# A nanobody against the strands of an iron-sulfur cluster biosynthesis protein

How does a binder cover a hydrophobic surface while also satisfying the exposed backbone and charged groups around it? That is the problem posed by this iron-sulfur cluster biosynthesis protein from Actinoalloteichus, where strands bearing leucine, valine and phenylalanine lie among mostly acidic residues. All structures and binding outcomes here are computed predictions, and none comes from experiment.

Target sequence: MLAVTDAAAEAINDLRNAEGQPDTSGLRFDVDSENEEGAALAVSLCSEPDQEDQVVGSGPGARVFLSPGAVDYLRDKVLDVQPDEDGEMAFALLDQQT

Starting nanobody: EVQLVESGGGVVQPGGSLRLSCAASGSSSSFDQQAWYRQAPGKQRELVALIYGGVLRLSADSVKGRFTISRVNAKDTVYLQMNSLRPEDTALYYCYMANTEDSDRGGYWGQGTLVTVSS

Predicted complex (target, then binder):
């Protein structure tokens, strides 16, 4: 299961507020399954999860929405936030230690 | 018809830097997600870095702190700045762009630009 750090959850909330989205909004991950060329991860802000989405997060309301394909694709990952060289925060998908 | 054209690949020594670019042609003003993927010989294509809405950036663990994705806000052009390159970064790098509001959920792929890090 994708783990979401507190820093990442806070960054998602900041992004949601900056974009003027409702408190029910979250960061949605989906997987565009192409044939043999591999999978493409899709990321977007959504006001609510899709019917089959799994919801991951801490605190009130949903923060991260995962489509069924994204659950599998991200099963061994951690969503974190780290400063880049310019000091701006950027999300990172870290490998979980099993 | 939208076409993505990558450029900036080449041969570089370990520790070196490269900057990849990808431009979309056609009616391309609707893309809100851009990414770089890479595929090394005998491996599956993997995400390197992704940008959504020009401001949300996400990168893979293997490249964090070394690669930076960016885009030009007024153009559908995306860049990948690659620093501290290592031989394991050798791969064919693909540009990917999508409109996440499109019901197809599909995106467009470039043909790839080869990066070779030779020790």
């Amino acid at each position: 299961m994708l783990a979401v750090t507190d820093a990442a959850a806070e960054a998602i909330n900041d992004l949601r507020n900056a974009e003027g989205q409702p408190d029910t909004s979250g960061l949605r991950f989906d997987v565009d399954s192409e044939n043999e060329e591999g999978a493409a991860l899709a990321v977007s802000l959504c006001s609510e999860p899709d019917q089959e989405d799994q919801v991951v997060g801490s605190g009130p309301g949903a923060r991260v929405f995962l489509s069924p394909g994204a659950v599998d694709y991200l099963r061994d990952k951690v969503l974190d936030v780290q400063p880049d060289e310019d000091g701006e925060m950027a999300f990172a998908l870290l490998d979980q230690q099993t | 018809e939208v076409q993505l054209v990558e450029s900036g690949g080449g041969v570089v020594q370990p520790g070196g830097s490269l900057r990849l670019s990808c431009a979309a042609s056609g009616s391309s003003s609707s893309f809100d997600q851009q990414a770089w993927y890479r595929q090394a010989p005998g491996k599956q294509r993997e995400l390197v870095a992704l940008i959504y809405g020009g401001v949300l950036r996400l990168s893979a663990d293997s490249v964090k702190g070394r690669f930076t994705i960016s885009r030009v806000n007024a153009k559908d052009t995306v860049y990948l700045q690659m620093n501290s390159l290592r031989p394991e970064d050798t791969a064919l790098y693909y540009c990917y762009m999508a409109n996440t509001e499109d019901s197809d959920r599909g995106g467009y792929w470039g043909q790839g630009t080869l990066v070779t890090v030779s020790s």

Numbering is sequential along each chain and follows no antibody scheme. Target residues are always identified as such; all others belong to the nanobody. At the start, CDR2 pairs its backbone with target F91 and L93, while Q33 and Y37 hydrogen-bond to the strand carrying target L41. Each candidate is made from, and compared with, the best design so far.

## CDR2 and the target's strands

Are Y52L, L56F, L58G and R105K together neutral for binding? No, they are predicted to be highly detrimental, and the starting design stays.

Originally, CDR2's Y52 rests on target V43 and S44, L56 on target L15, L27, V43 and F91, and L58 on target F29, F91 and L93. R105 in CDR3 has no lasting contact. The candidate cannot be placed reliably on the target. Reshaping three packing residues, one down to glycine, plausibly spoils the hydrophobic fit, but no single edit can be blamed.

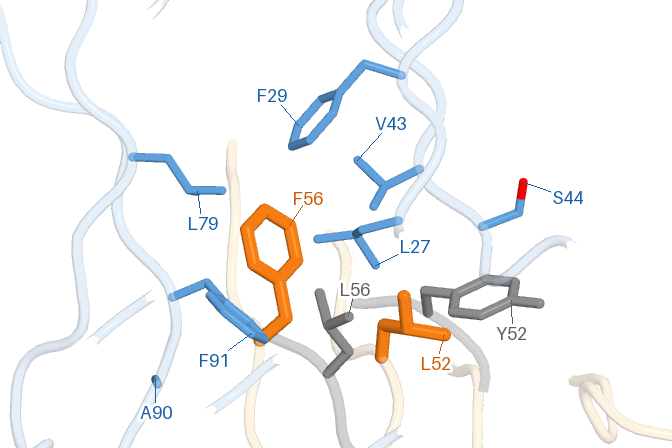
L56F and Y52L near target L27, F29, V43, S44 and F91, with old side chains gray, new ones orange and target residues blue. The close-ups each come from a single predicted structure, whose polar contacts are dashed; the text goes by what most predictions agree on, which may be fewer bonds.

Do L58I and Y96W weaken or strengthen binding? They strengthen it in the prediction, and both are carried forward.

I58 touches the same target residues as leucine did. At the base of CDR3, Y96 covers only target A40, whereas W96 also reaches target D32 and A42. A broad ring may suit these alanines, whose small side chains leave room above the strand. Elsewhere, N83 gains a hydrogen bond to target E85, and Q33 loses its bond to target L41. The two edits share the credit.

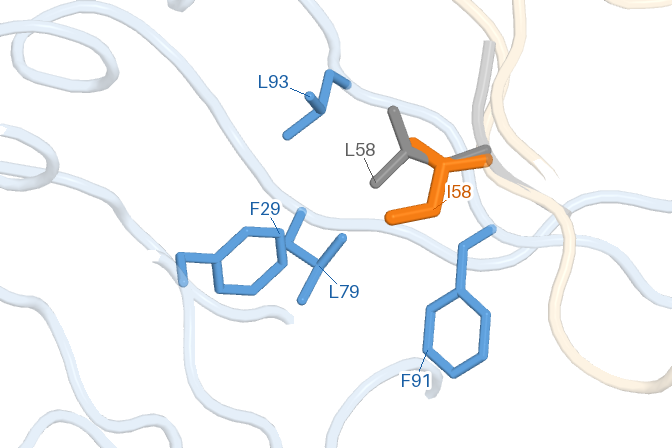
L58I beside target F29, L79, F91 and L93.

What would you expect Y52F and R57K to do to binding, if anything? Probably nothing: the prediction is about level, and neither is kept.

F52 stays on target V43 but leaves target S44. K57 retains the backbone bond to target F91 while giving up arginine's salt bridge with target E88. Apparently neither that bridge nor the tyrosine hydroxyl is essential here.

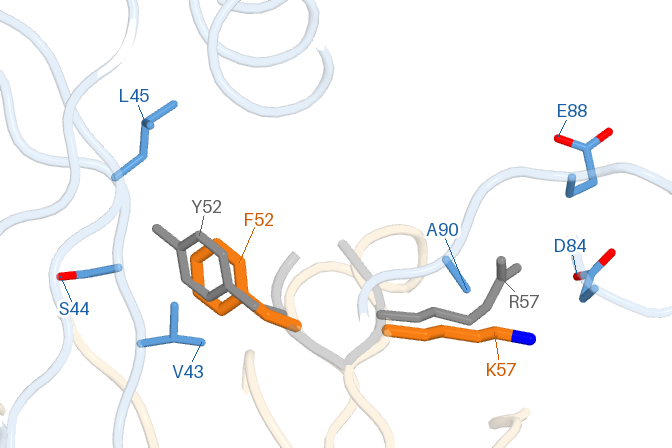
R57K and Y52F near target V43, S44, D84 and E88.

Categorise G53R with G107S: affinity-enhancing, affinity-reducing or affinity-neutral? The pair is predicted to enhance affinity and joins the best design so far.

In CDR3, G107 bonds to target D32 through its backbone; S107 also hydrogen-bonds to it, and brings a hydroxyl well suited to a carboxylate. Position 53 in CDR2 has no stable partner before or after, and N83's bond to target E85 disappears. Added positive charge may suit this acidic target, but the contacts explain little of the gain.

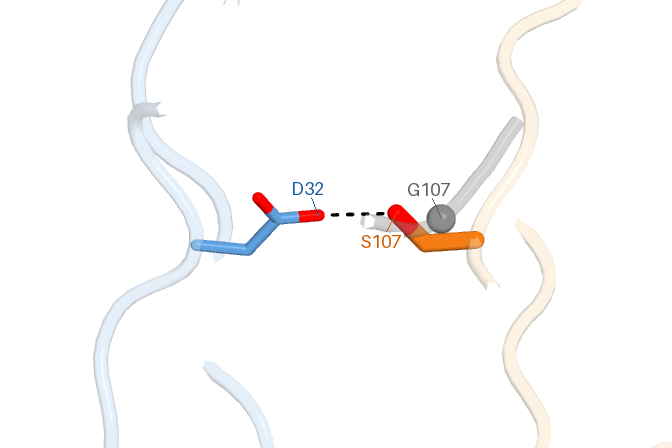
G107S beside target D32.

Is the pair Y52I and I58L neutral for binding? No, the predicted loss is large, and both are dropped.

In the best design so far, Y52 lies on target V43 and S44 and also bonds to the backbone of target L45, while I58 covers target F29, F91 and L93. The candidate has no dependable bound structure. Since leucine at 58 allowed one in the starting design, suspicion falls mainly on losing the ring at 52.

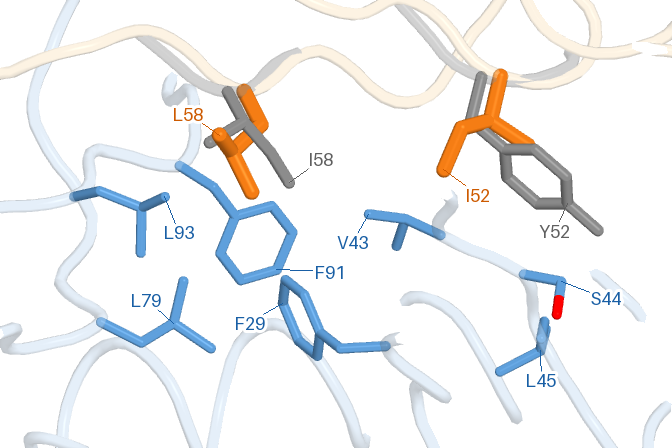
I58L and Y52I near target F29, V43, S44, L45, F91 and L93.

## The loops around the site

Do S28T, D32N, E101K and G106E weaken or strengthen binding? They are predicted to strengthen it, and all four are carried forward.

None of these CDR1 and CDR3 positions holds a steady contact before or after. However, Q33 regains its bond to the backbone of target L41, and T100 now rests on target A42 and bonds to the backbone of target V43. The edits may act indirectly, through loop shape or a less negative charge.

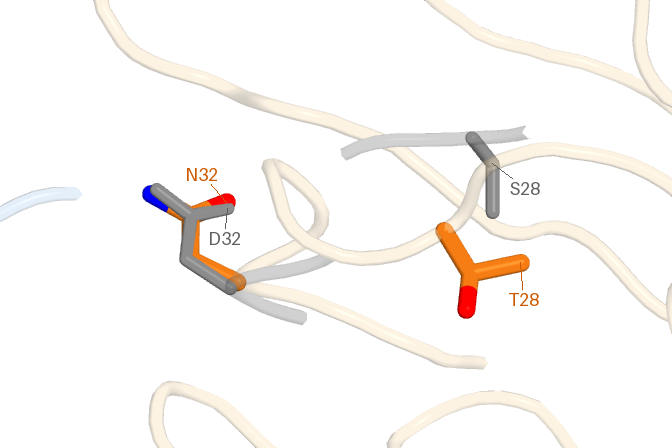
S28T and D32N on the nanobody, with no target residue near enough to be drawn.

What would you expect from R57N and S59D? Probably weaker binding, according to the prediction, so neither is kept.

Both CDR2 positions preserve their backbone bonds, 57 with target F91 and 59 with target F91 and L93, and K64 gains a bond to target Q82. These contacts do not explain the decline. Removing a positive charge and adding a negative one may be costly against an acidic protein.

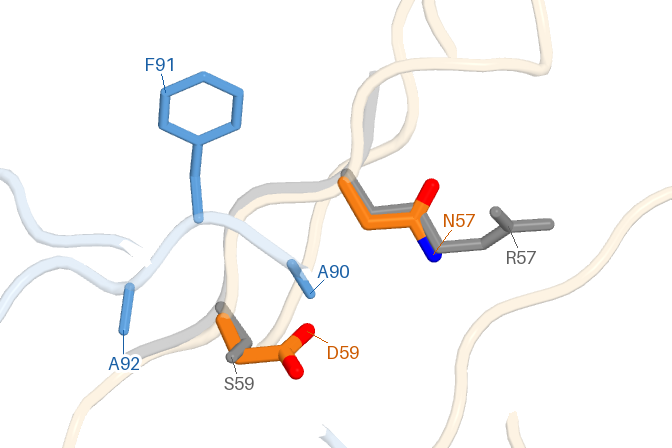
S59D and R57N alongside target A90, F91 and A92.

How would you categorise T100D with R105S? The pair is predicted to reduce affinity and is set aside.

D100 only grazes target S44, forfeiting threonine's hold on target A42 and V43. R105, which by now forms salt bridges with target D30 and D32 despite nearby target R28, becomes a serine with no partner. D102 also loses its bridge to target R28. CDR3 seems to loosen, and a new bridge from R57 to target D84 does not compensate.

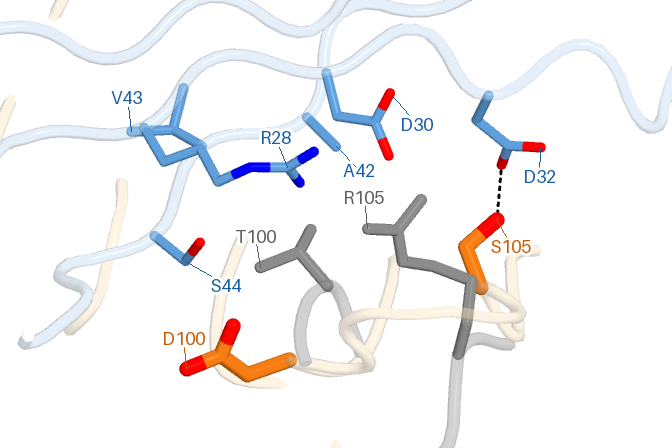
R105S and T100D near target R28, D30, D32, A42, V43 and S44.

## The hydrophobic patch and its borders

Are L56F and D102N neutral for binding? No, the model finds them severely detrimental, and they are discarded.

F56 meets target L15, L27 and F91 just as leucine does. N102 loses the salt bridge with target R28, but also escapes the like charges of target D30 and D50. The contacts hardly account for so large a fall; one possibility is that a rigid ring fits poorly where leucine sits.

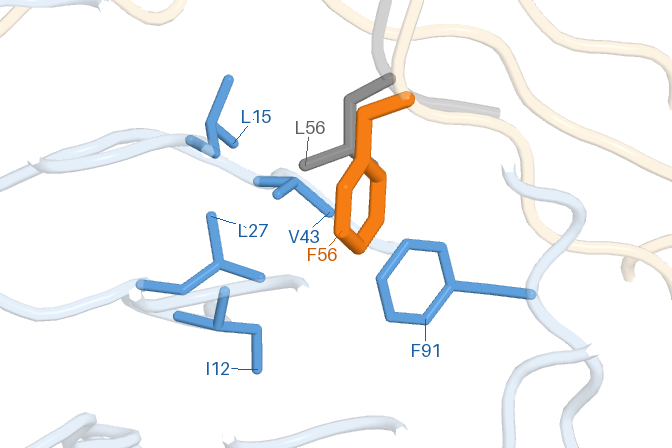
L56F among target I12, L15, L27, V43 and F91.

Do L50Y and T100S weaken or strengthen binding? They weaken it greatly in the prediction, leaving the best design so far unchanged.

Y50 in CDR2 keeps leucine's contact with target V43 and adds a bond to its backbone. Yet Q33 loses its packing on that valine and its bond to target L41, while S100, lacking threonine's methyl, lets go of target A42 and V43. The larger tyrosine may crowd its neighbours, so an added hydrogen bond need not be a net gain.

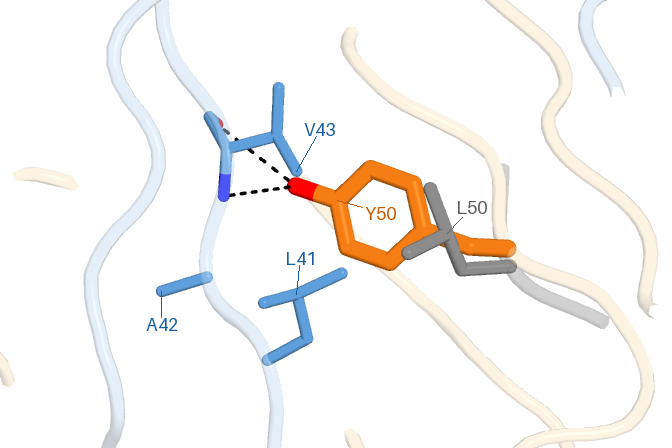
L50Y beside target L41, A42 and V43.

What would you expect Q33L, Q34M, L56F and W96Y to do? Probably weaken binding sharply, by the computation; none is retained.

L33 in CDR1 touches target A42 but cannot replace glutamine's bonds to the backbone of target L41 and V43. Position 34 remains out of contact. F56 trades target L15 for V43, and Y96 bonds to target D32 and stays on target A40 but uncovers target A42. Every candidate with F56 has fared much worse, though always alongside other edits.

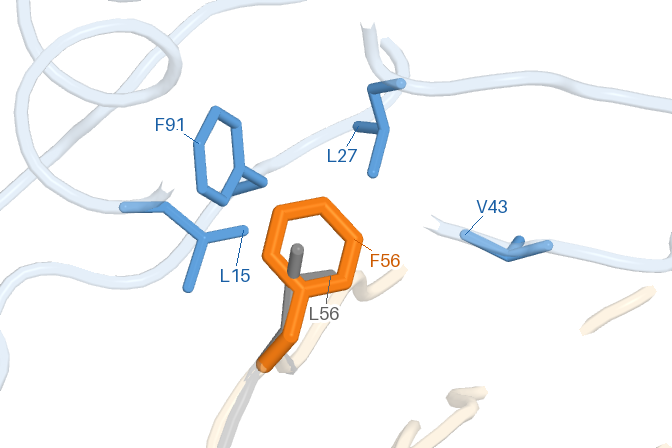
L56F near target L15, L27, V43 and F91.

Categorise Y52Q with R53D by their effect on affinity. The computed effect is affinity-reducing, and both are left behind.

Q52 bonds to the backbone of target V43 but gives up tyrosine's packing and its bond to target L45. In the best design so far, R53 forms a salt bridge with the target's helical E19, which aspartate cannot do. Lost ring contact and reversed charge could each contribute.

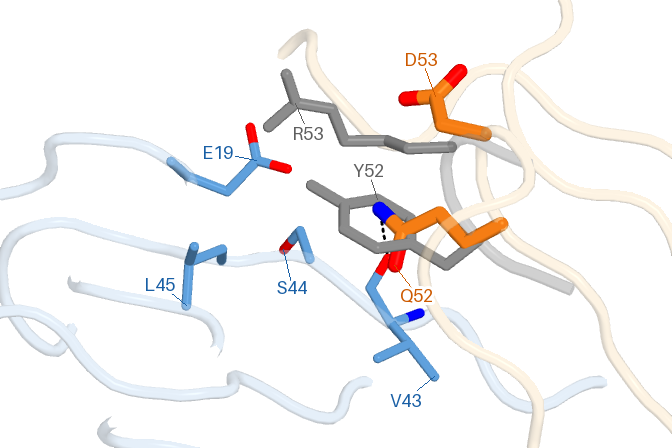
Y52Q and R53D near target E19, V43, S44 and L45.

## CDR2 and CDR3 at the charged rim

Are V55I and D102H neutral for binding? Yes, they are predicted to be roughly neutral, and they are not adopted.

V55 in CDR2 only brushes target L15, while the larger I55 settles against target L15 and E19. H102 makes glancing contact with target R28 and D50, shedding both aspartate's salt bridge and its repulsions. Either the effects offset each other or neither matters much.

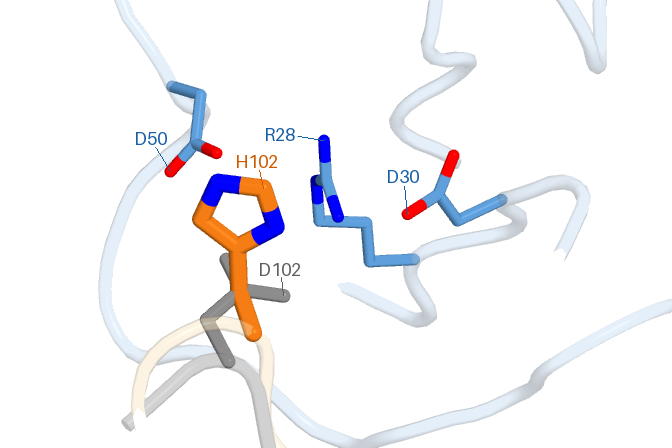
D102H near target R28, D30 and D50.

Do R53S, I58L, K101G and D102S weaken or strengthen binding? They are predicted to weaken it and are not carried forward.

S53 loses the bridge to target E19, and S102 the bridge to target R28 along with its repulsions. L58 keeps isoleucine's partners, and position 101 still has none. Since D102 could be replaced in the previous candidate, R53, the charge of K101 or the shape at 58 may matter more.

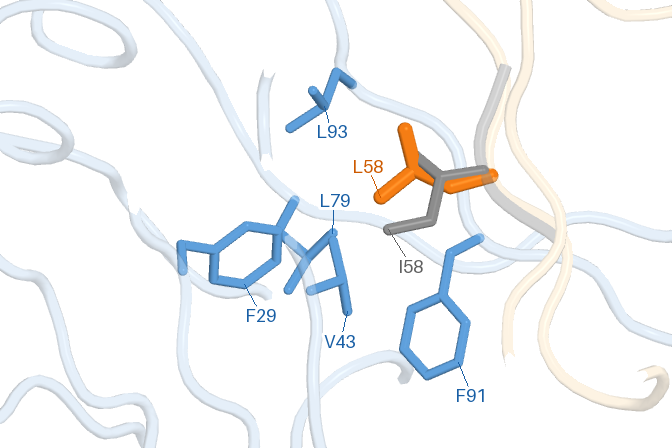
I58L near target F29, V43, F91 and L93.

What would you expect from Y52W, S59T, T100R and R105Y? Probably a loss: predicted binding falls, and the edits are dropped.

W52 spreads onto target L15 and L45 but lacks tyrosine's backbone bond, and I58 loses target F91. T59 preserves the strand pairing. R100 bridges to target D30 and stays on target A42, but approaches target R28 and drops the bond to target V43. Y105 packs against and hydrogen-bonds to target D32 in place of arginine's salt bridges. The extra bulk may disturb the existing fit.

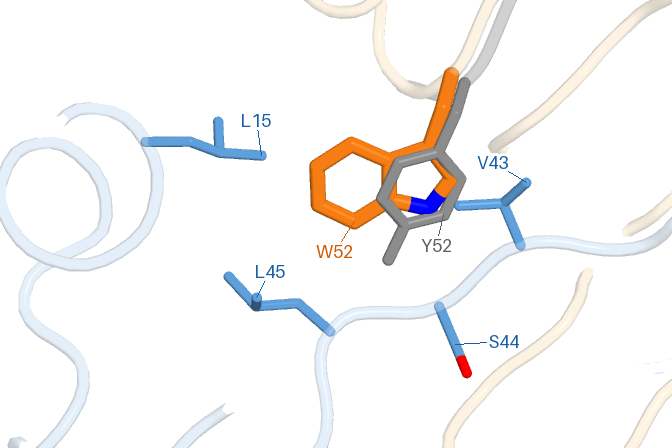
Y52W beside target L15, V43, S44 and L45.

Where do R53N and R105L belong: affinity-enhancing, affinity-reducing or affinity-neutral? They are predicted to reduce affinity, so both arginines stay.

N53 no longer engages target E19, and L105 merely leans on target D32. Q33 and T100 also lose some of their hold on the neighbouring strand. Neutral side chains seem poor substitutes for arginine opposite these carboxylates.

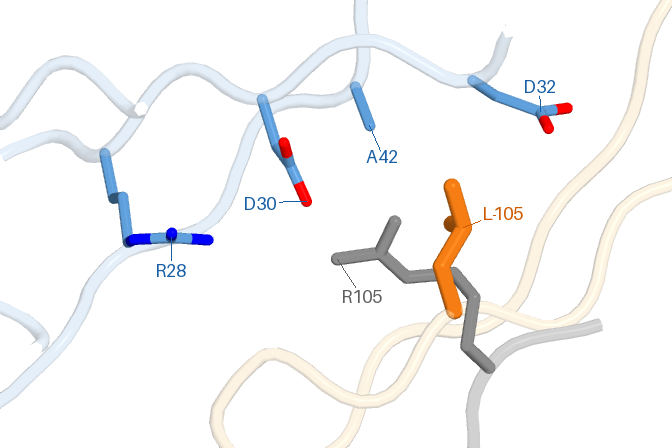
R105L near target R28, D30, D32 and A42.

Are I58L and R105Y neutral for binding? No, they are detrimental in the prediction, and neither is kept.

L58 again covers target F29, F91 and L93. Y105 again meets target D32 without salt bridges, while W96 slips off that aspartate and D102 loses target R28. The lost charge pairing is the more visible explanation, although a cost from leucine cannot be excluded.

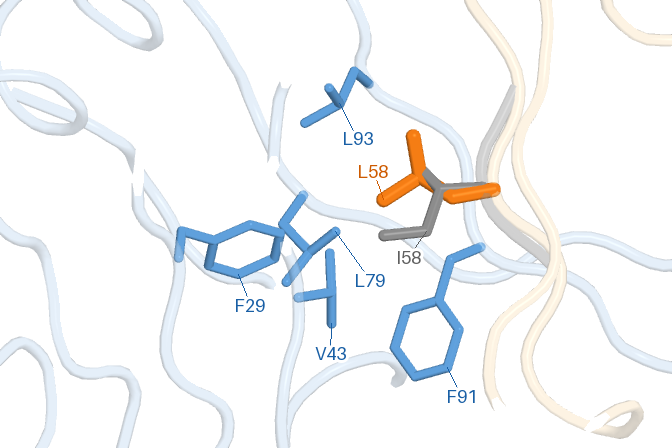
I58L among target F29, L79, F91 and L93.

## The whole interface

The best design overall carries S28T, D32N, G53R, L58I, Y96W, E101K, G106E and G107S. It is predicted to bind far better than the start, with a confidently modelled interface.

Final nanobody: EVQLVESGGGVVQPGGSLRLSCAASGSTSSFNQQAWYRQAPGKQRELVALIYRGVLRISADSVKGRFTISRVNAKDTVYLQMNSLRPEDTALYYCWMANTKDSDRESYWGQGTLVTVSS

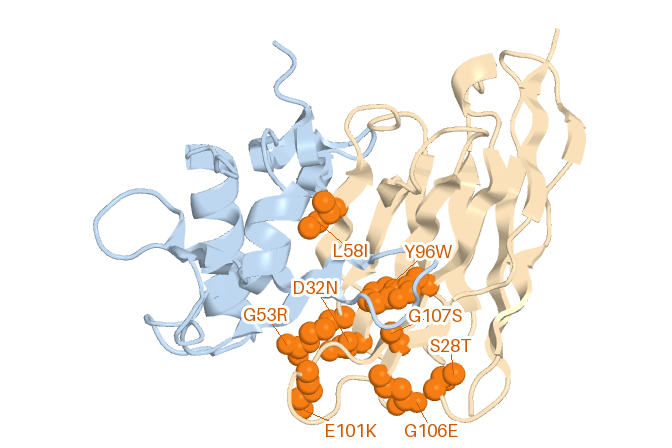
The final complex, with the target pale blue, the nanobody pale orange and side chains that differ from the start as orange spheres.

The predictions favor a binder that satisfies the target's exposed backbone: positions 57, 59 and 61 pair with target F91 and L93, while Q33, Y37 and T100 bond to target L41 and V43. The hydrophobic surface appears to prefer aliphatic L50, L56 and I58, tyrosine or perhaps phenylalanine at 52, and a broad W96 over target A40 and A42. At the rim, the models favor R53 opposite target E19, with R105 and S107 facing the target's D30 and D32 patch.

They discourage new rings at 50 or 56, non-aromatic residues at 52, replacing Q33 or T100, removing the arginines at 53 and 105, and adding aspartate at 53, 59 or 100. Because every candidate combines edits, these preferences are inferences, firmest where a pattern recurs.